Engineer: The target is a chemotaxis signal transduction protein from Eggerthellaceae.

Target sequence: MRVRDQRLRWIEKLISGNQQDVHRSNALVIPSESGNMAIAFTSIEEVVSAGEMRSLAFLPPEFSGVLPRSYELVPVLDAETPGDGESSHIVIVRSGDNLLGLRFVGTPYVVNLDETKHAPLKTRCPQGFDHETLPVLDVDAIVDMLLAAGR

Starting binder sequence: HNLTPAERRLREMLRELAKSVAFLAPIILRQVKRMVAESGRPVRVEVSLPFPADGYDITVTIVVEVRPN

Backbone model:
């Protein structure tokens, strides 16, 4: 098993199992085309391989497809689009009853937000943040924007 | 009527699927409205998605049709 695969398994285990104060302060940092962005563990439902995602031509172009998952269809946005043959993963985030996937390429890592300078990110593009400030995705804002756009 | 365990599972599955469709519907509608505005013509889209389920082969078909006024 490659070191990257072991790290993803460790992160999946950490997300799925713990109610500790450390879990509440932790965030997953994923790479994107525009820079790194963080997602609070409290918003994360699961991290999965992107292999089962289905492409749909009638989604807005920022969507890569949908992920069928148990009894749910999860729309997926790209943090980064994988190249041919490049493996990728999807972090599934929750806002209320709604699930959203973010596809990324490469190796994520965990930070403690209490120990990291950070600011909220209201779009999926981490633009305009200085080098020392970690953008943290405001999952509720993203989901609300998606719902408002379809009214 | 009392539901069998299989019937109860199917009902739960359909309920969760309905929530997912409710979230997807405005996203799909936005894109289809854009396609209608750009072409000036009606747009009909259809997608069929397989859902693995215990002992069932389920296909969910979503049809969206939008016409200009």
């Amino acid at each position: 098993m490659r070191v990257r695969d072991q790290r993803l398994r460790w992160i999946e285990k950490l997300i799925s199992g713990n109610q500790q104060d450390v879990h509440r302060s932790n965030a997953l940092v994923i790479p994107s085309e525009s820079g790194n962005m963080a997602i609070a563990f409290t918003s994360i439902e699961e991290v999965v391989s992107a292999g089962e995602m289905r492409s749909l031509a009638f989604l807005p172009p920022e969507f890569s497809g949908v992920l069928p998952r148990s009894y749910e269809l999860v729309p997926v946005l790209d943090a980064e689009t994988p190249g041919d043959g490049e493996s990728s993963h999807i972090v599934i985030v929750r806002s209320g009853d709604n699930l959203l996937g973010l596809r990324f390429v490469g190796t994520p890592y965990v930070v403690n937000l209490d120990e990291t300078k950070h600011a909220p990110l209201k779009t999926r593009c981490p633009q305009g943040f200085d080098h020392e400030t970690l953008p943290v995705l405001d999952v509720d804002a993203i989901v609300d924007m998606l719902l408002a756009a379809g009214r | 009527h009392n539901l069998t365990p299989a019937e109860r599972r199917l009902r739960e599955m359909l309920r969760e699927l309905a929530k997912s469709v409710a979230f997807l519907a405005p996203i799909i509608l936005r894109q289809v409205k854009r396609m209608v505005a750009e072409s000036g013509r009606p747009v009909r889209v259809e997608v069929s998605l397989p859902f693995p389920a215990d002992g069932y082969d389920i296909t969910v078909t979503i049809v969206v049709e939008v016409r200009p006024n």

Analyst: Every structure and binding outcome here is a computed prediction, not a measurement.

Engineer: What does I27D do in the binder's helix?

Analyst: The starting binder has no reliable placement on the target, so Ile27 has no assignable partners. Predicted affinity decreases. This design cannot be placed either, leaving the drop unexplained, and the start remains the baseline.

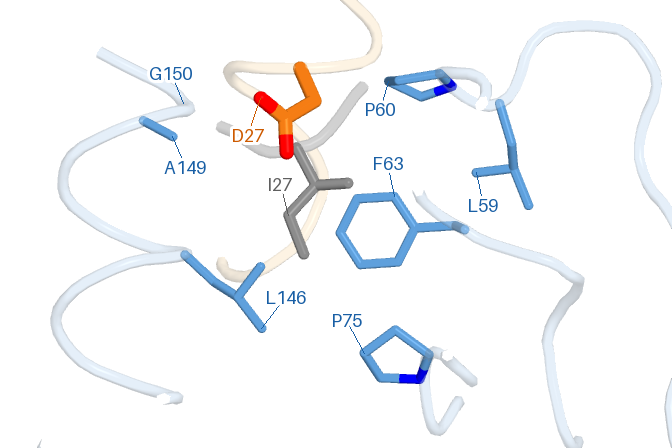
I27D, with the old side chain gray, the new one orange, and target residues including Pro60, Phe63 and Pro75 blue. Each close-up shows one of several predicted models, with close polar atoms joined by dashes; the discussion ignores those that don't recur across predictions.

Engineer: And Q31F, one turn along?

Analyst: Gln31 likewise has no defined contacts. The edit is predicted to be neutral. An aromatic ring here leaves the placement uncertain, and the baseline stays.

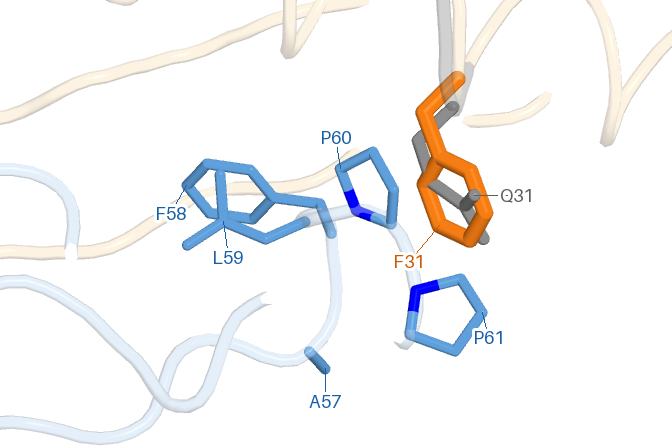
Q31F with target Phe58, Leu59 and Pro60.

Engineer: What about K33Y?

Analyst: The partners of Lys33, also in the helix, are unknown. The design scores about level with the baseline and still has no settled position, so Lys33 stays.

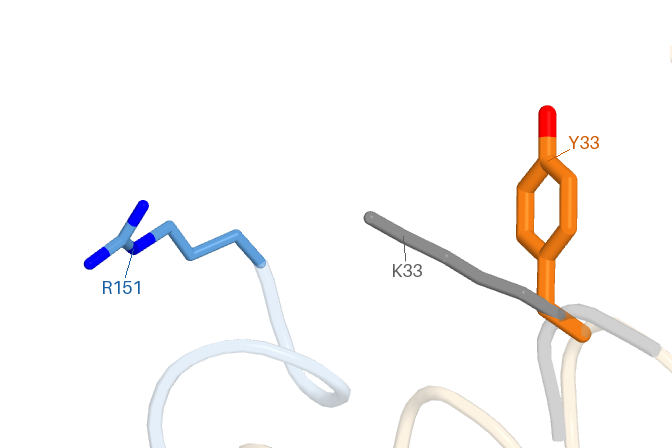
K33Y with target Arg151.

Engineer: How does M13G fare, earlier in the helix?

Analyst: Met13 has no contacts that can be trusted. Predicted affinity increases, and this design becomes the baseline. The binder now docks in a defined way, with Gly13 just grazing target Tyr71. Glycine usually costs helix stability, but removing the side chain may make room for that ring.

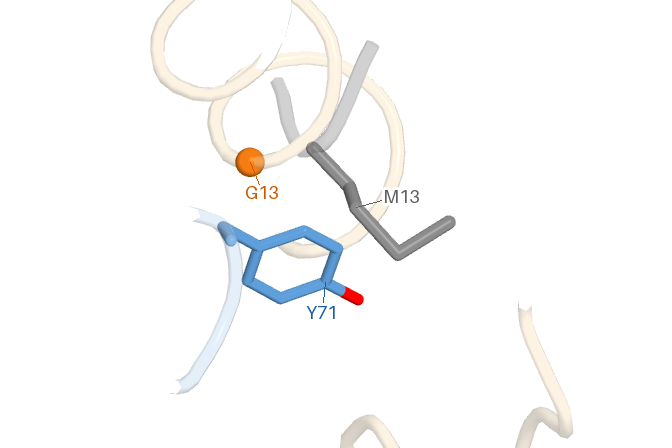
M13G with target Tyr71.

Engineer: With Gly13 in place, what does F23Q do?

Analyst: Phe23, in mid-helix, rests against target Pro75, Asn98, Val143 and Leu147. The modelled interaction gets weaker, and the docking becomes uncertain. A polar amide probably covers this largely nonpolar patch less well than a phenyl ring.

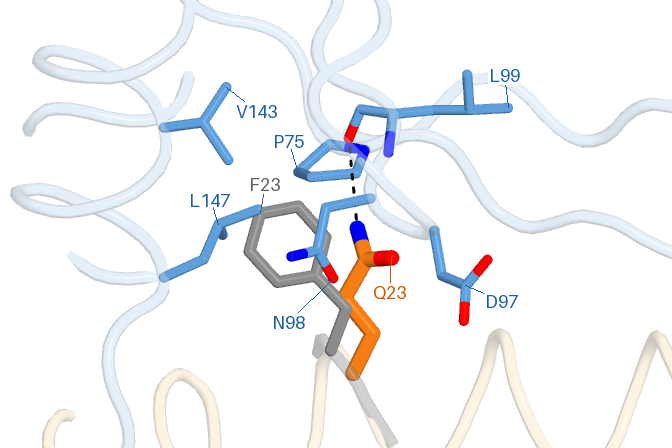
F23Q with target Pro75, Asn98, Val143 and Leu147.

Engineer: And F23T together with Q31M?

Analyst: Phe23 covers that same patch, while Gln31 lies against target Phe58, Leu59 and Pro60. The pair is computed to be strongly unfavorable, with no dependable binding geometry. Small, polar threonine is plausibly a poor substitute for the ring, but the two edits' effects cannot be separated.

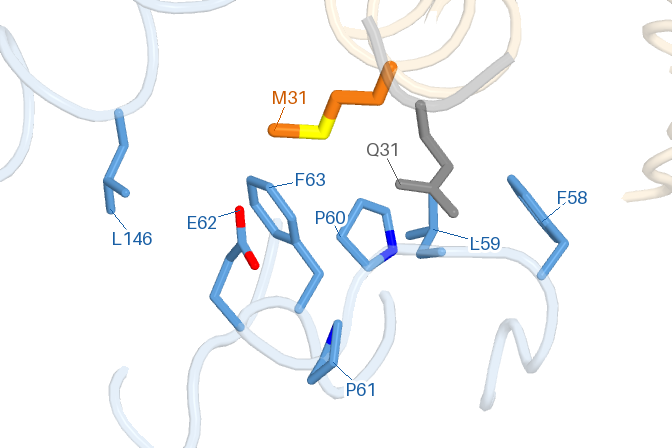
Q31M with target Phe58, Leu59 and Pro60.

Engineer: What about I27R with F51M?

Analyst: Ile27 contacts target Pro60 and Phe63. Phe51, in a binder loop, contacts target Pro68, Tyr71 and Leu73. This design scores below the baseline and cannot be placed reliably. Putting arginine's charge against nonpolar rings may be costly, though either edit could be responsible.

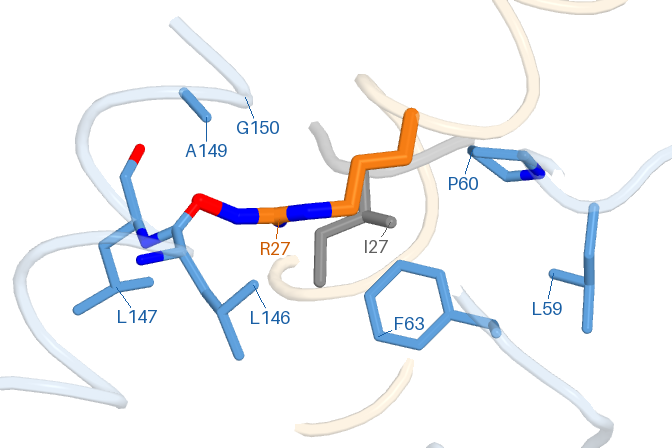
I27R with target Pro60, Phe63 and Leu146.

Engineer: What happens with Q31W?

Analyst: Gln31 lies along the target loop from Phe58 to Pro60. The edit is predicted to be deleterious, and the docking is unresolved. Tryptophan may be too bulky here. Phenylalanine's neutral result says little about fit, since it comes from a binder with no defined placement to lose.

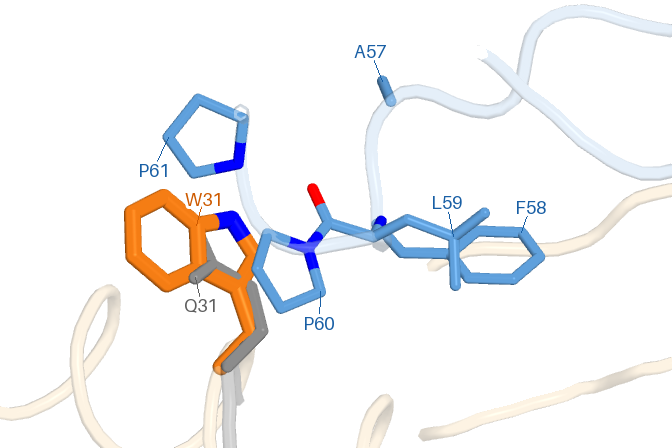
Q31W with target Phe58, Leu59 and Pro60.

Engineer: And R9F, near the start of the helix?

Analyst: Arg9 only brushes target Tyr71. Predicted affinity decreases, and no clear binding arrangement emerges. So light a contact does not explain the loss.

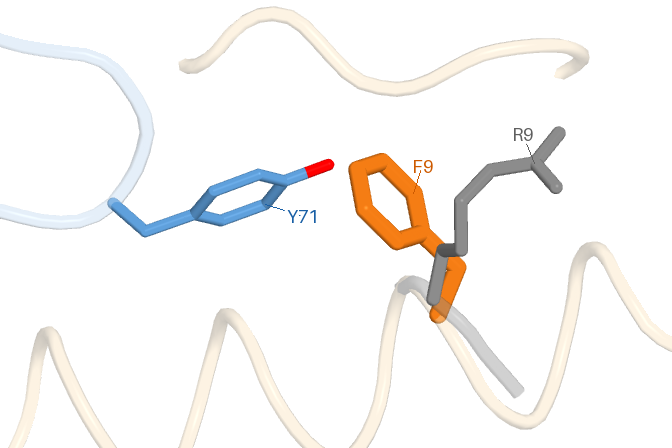
R9F with target Tyr71.

Engineer: What do F51P and G55I do together in the binder's loop?

Analyst: Phe51 sits against target Pro68, Tyr71 and Leu73, while Gly55 has no consistent partner. The modelled interaction gets much stronger, and both edits join Gly13 in the baseline. Pro51 only skims target Pro68 and Leu73, and Ile55 presses against Tyr71.

Contacts shift along the helix too. Binder Glu16 gains target Tyr71, binder Phe23 gains Leu146, and binder Ile27 gains Pro75. Meanwhile, binder Leu10 and Leu17 stop packing against target Tyr71, and binder Leu24 leaves Val66. A stiffer loop may reseat the whole binder, though this design alone cannot divide the credit.

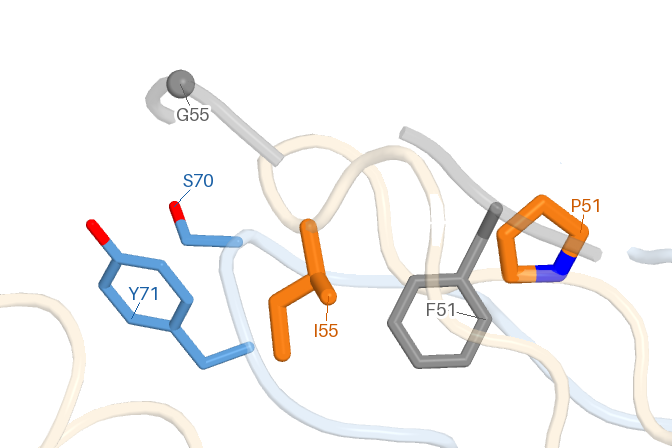
F51P and G55I with target Ser70 and Tyr71, the old binder laid onto the new pose.

Engineer: From that baseline, what does V47T do?

Analyst: Val47, on the binder's first strand, meets target Leu56 and Phe58. Predicted affinity decreases sharply, and the binder loses its defined position. Threonine has nearly valine's shape, which suggests that the cost lies in bringing a hydroxyl into a hydrophobic contact.

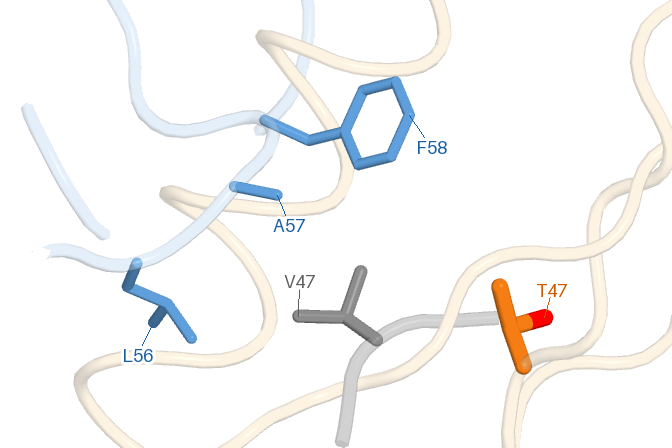
V47T laid onto the baseline pose, with target Leu56 and Phe58.

Engineer: And V47T combined with L29R?

Analyst: Leu29, in the helix, lightly touches target Ala149, and Val47 meets target Leu56 and Phe58. The design scores far below the baseline, with no trustworthy docking. V47T alone already causes a large drop, so the effect of Arg29 is unclear.

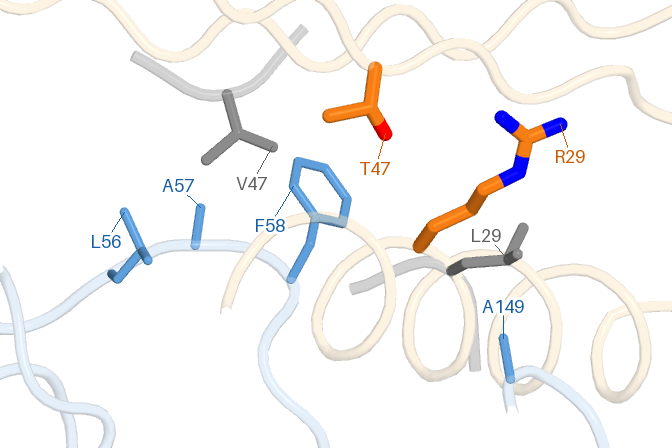
V47T and L29R laid onto the baseline pose, with target Leu56, Phe58 and Ala149.

Engineer: What does P51F do, with Ile55 retained?

Analyst: Pro51 makes only glancing contact with target Pro68 and Leu73. The reversal is computed to be highly unfavorable. Phe51 lies against target Arg69, Tyr71, Glu72 and Leu73. Binder Leu17 and Ala53 pick up packing with target Tyr71, and binder Leu24 regains Val66. However, binder Glu16, Met35 and Pro50 lose target Tyr71, Phe58 and Arg54, respectively.

This isolates proline as important when Ile55 is present. It probably acts through loop shape, since phenylalanine touches more of the target yet fares worse.

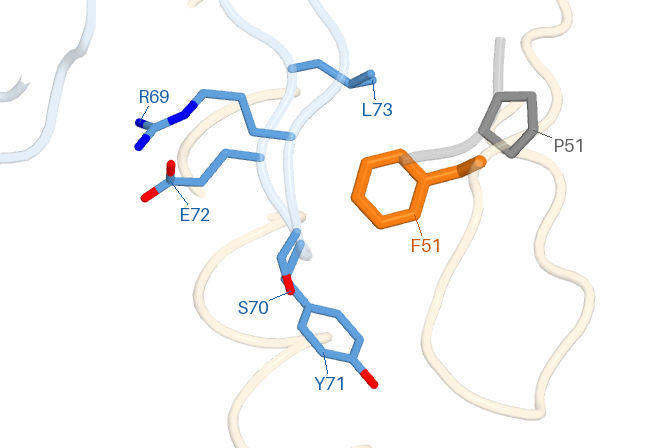
P51F with target Arg69, Tyr71, Glu72 and Leu73.

Engineer: How about G13D?

Analyst: Gly13 is just within reach of target Tyr71. The modelled interaction gets weaker, although Asp13 now rests on that ring. Both methionine and aspartate fare worse than glycine, suggesting that a side chain here crowds the tyrosine.

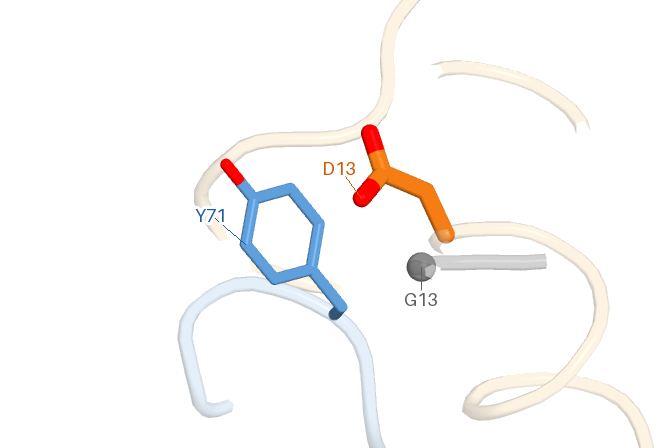
G13D with target Tyr71.

Engineer: What does K19E do in the helix?

Analyst: Lys19 lies against target Asp97 and forms a salt bridge with it. The edit is predicted to be severely deleterious, leaving the binder's position uncertain. Reversing the charge likely turns attraction into repulsion.

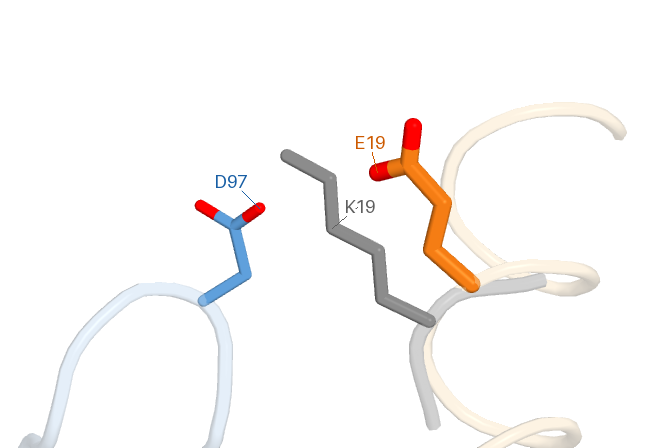
K19E with target Asp97.

Engineer: And I28E?

Analyst: Ile28, in the helix, grazes target Leu56, Phe58 and Leu59. Predicted affinity decreases greatly, and no reliable complex emerges. Glutamate may bury an unpaired charge beside these nonpolar residues, or disturb the binder's own packing.

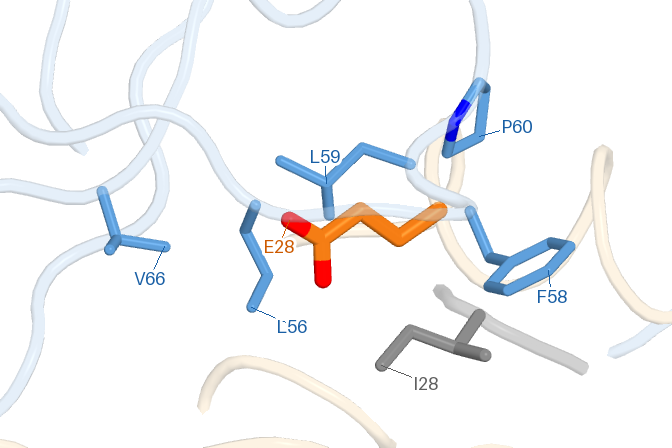
I28E laid onto the baseline pose, with target Leu56, Phe58 and Leu59.

Engineer: What about P26L with P50D?

Analyst: Pro26, in the helix, contacts target Leu147, and Pro50, in the loop, contacts target Arg54 and Val66. The design scores far below the baseline and has no settled placement. Both prolines may set the local backbone shape, but neither edit can be blamed individually.

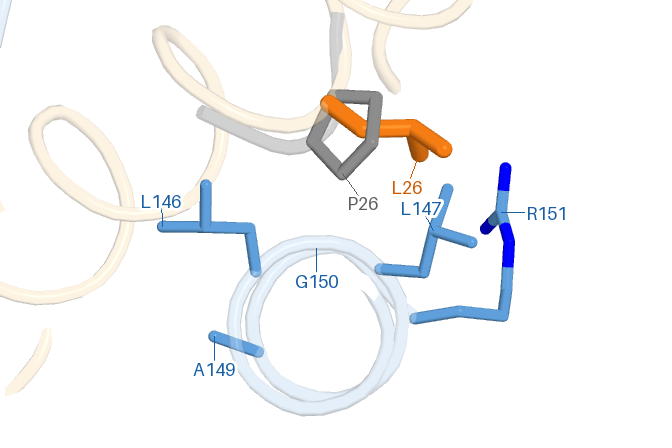
P26L with target Leu146, Leu147 and Ala149.

Engineer: Which design is best overall?

Analyst: The one carrying M13G, F51P and G55I. It scores far above the start, and its interface is predicted with confidence.

Its sequence is: HNLTPAERRLREGLRELAKSVAFLAPIILRQVKRMVAESGRPVRVEVSLPPPADIYDITVTIVVEVRPN

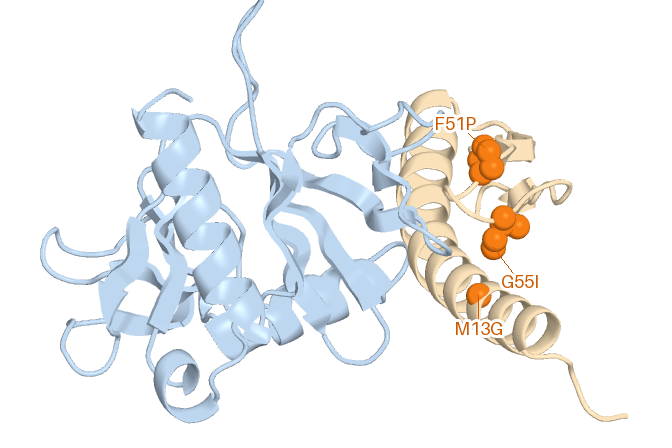
The whole final complex, with the target pale blue, the binder pale orange, and side chains that differ from the start as orange spheres.

Engineer: What does this target want from a binder?

Analyst: The predictions favor nonpolar coverage of two patches. Binder Phe23, Pro26 and Ile27 cover the surface formed by target Pro60, Phe63, Pro75, Val143, Leu146 and Leu147, with a ring favored over glutamine at position 23. Binder Met35, Val45, Val47 and Leu49 cover target Leu56 and Phe58, with the medium-sized Gln31 alongside. A positive charge at binder position 19 complements target Asp97.

Around target Tyr71, they favor glycine at binder position 13 and proline at 51, accompanied by Ile55, whose own contribution is untested. In that arrangement, binder Leu17, Ala53 and Asp54 make backbone hydrogen bonds to target Tyr71, Arg69 and Ser70, respectively, and binder Ser20 bonds to the backbone of target Leu73.

In the binder, the predictions argue against polar or charged replacements at 23, 27, 28 and 47, a negative charge at 19, methionine or aspartate at 13, tryptophan at 31 and phenylalanine at 51.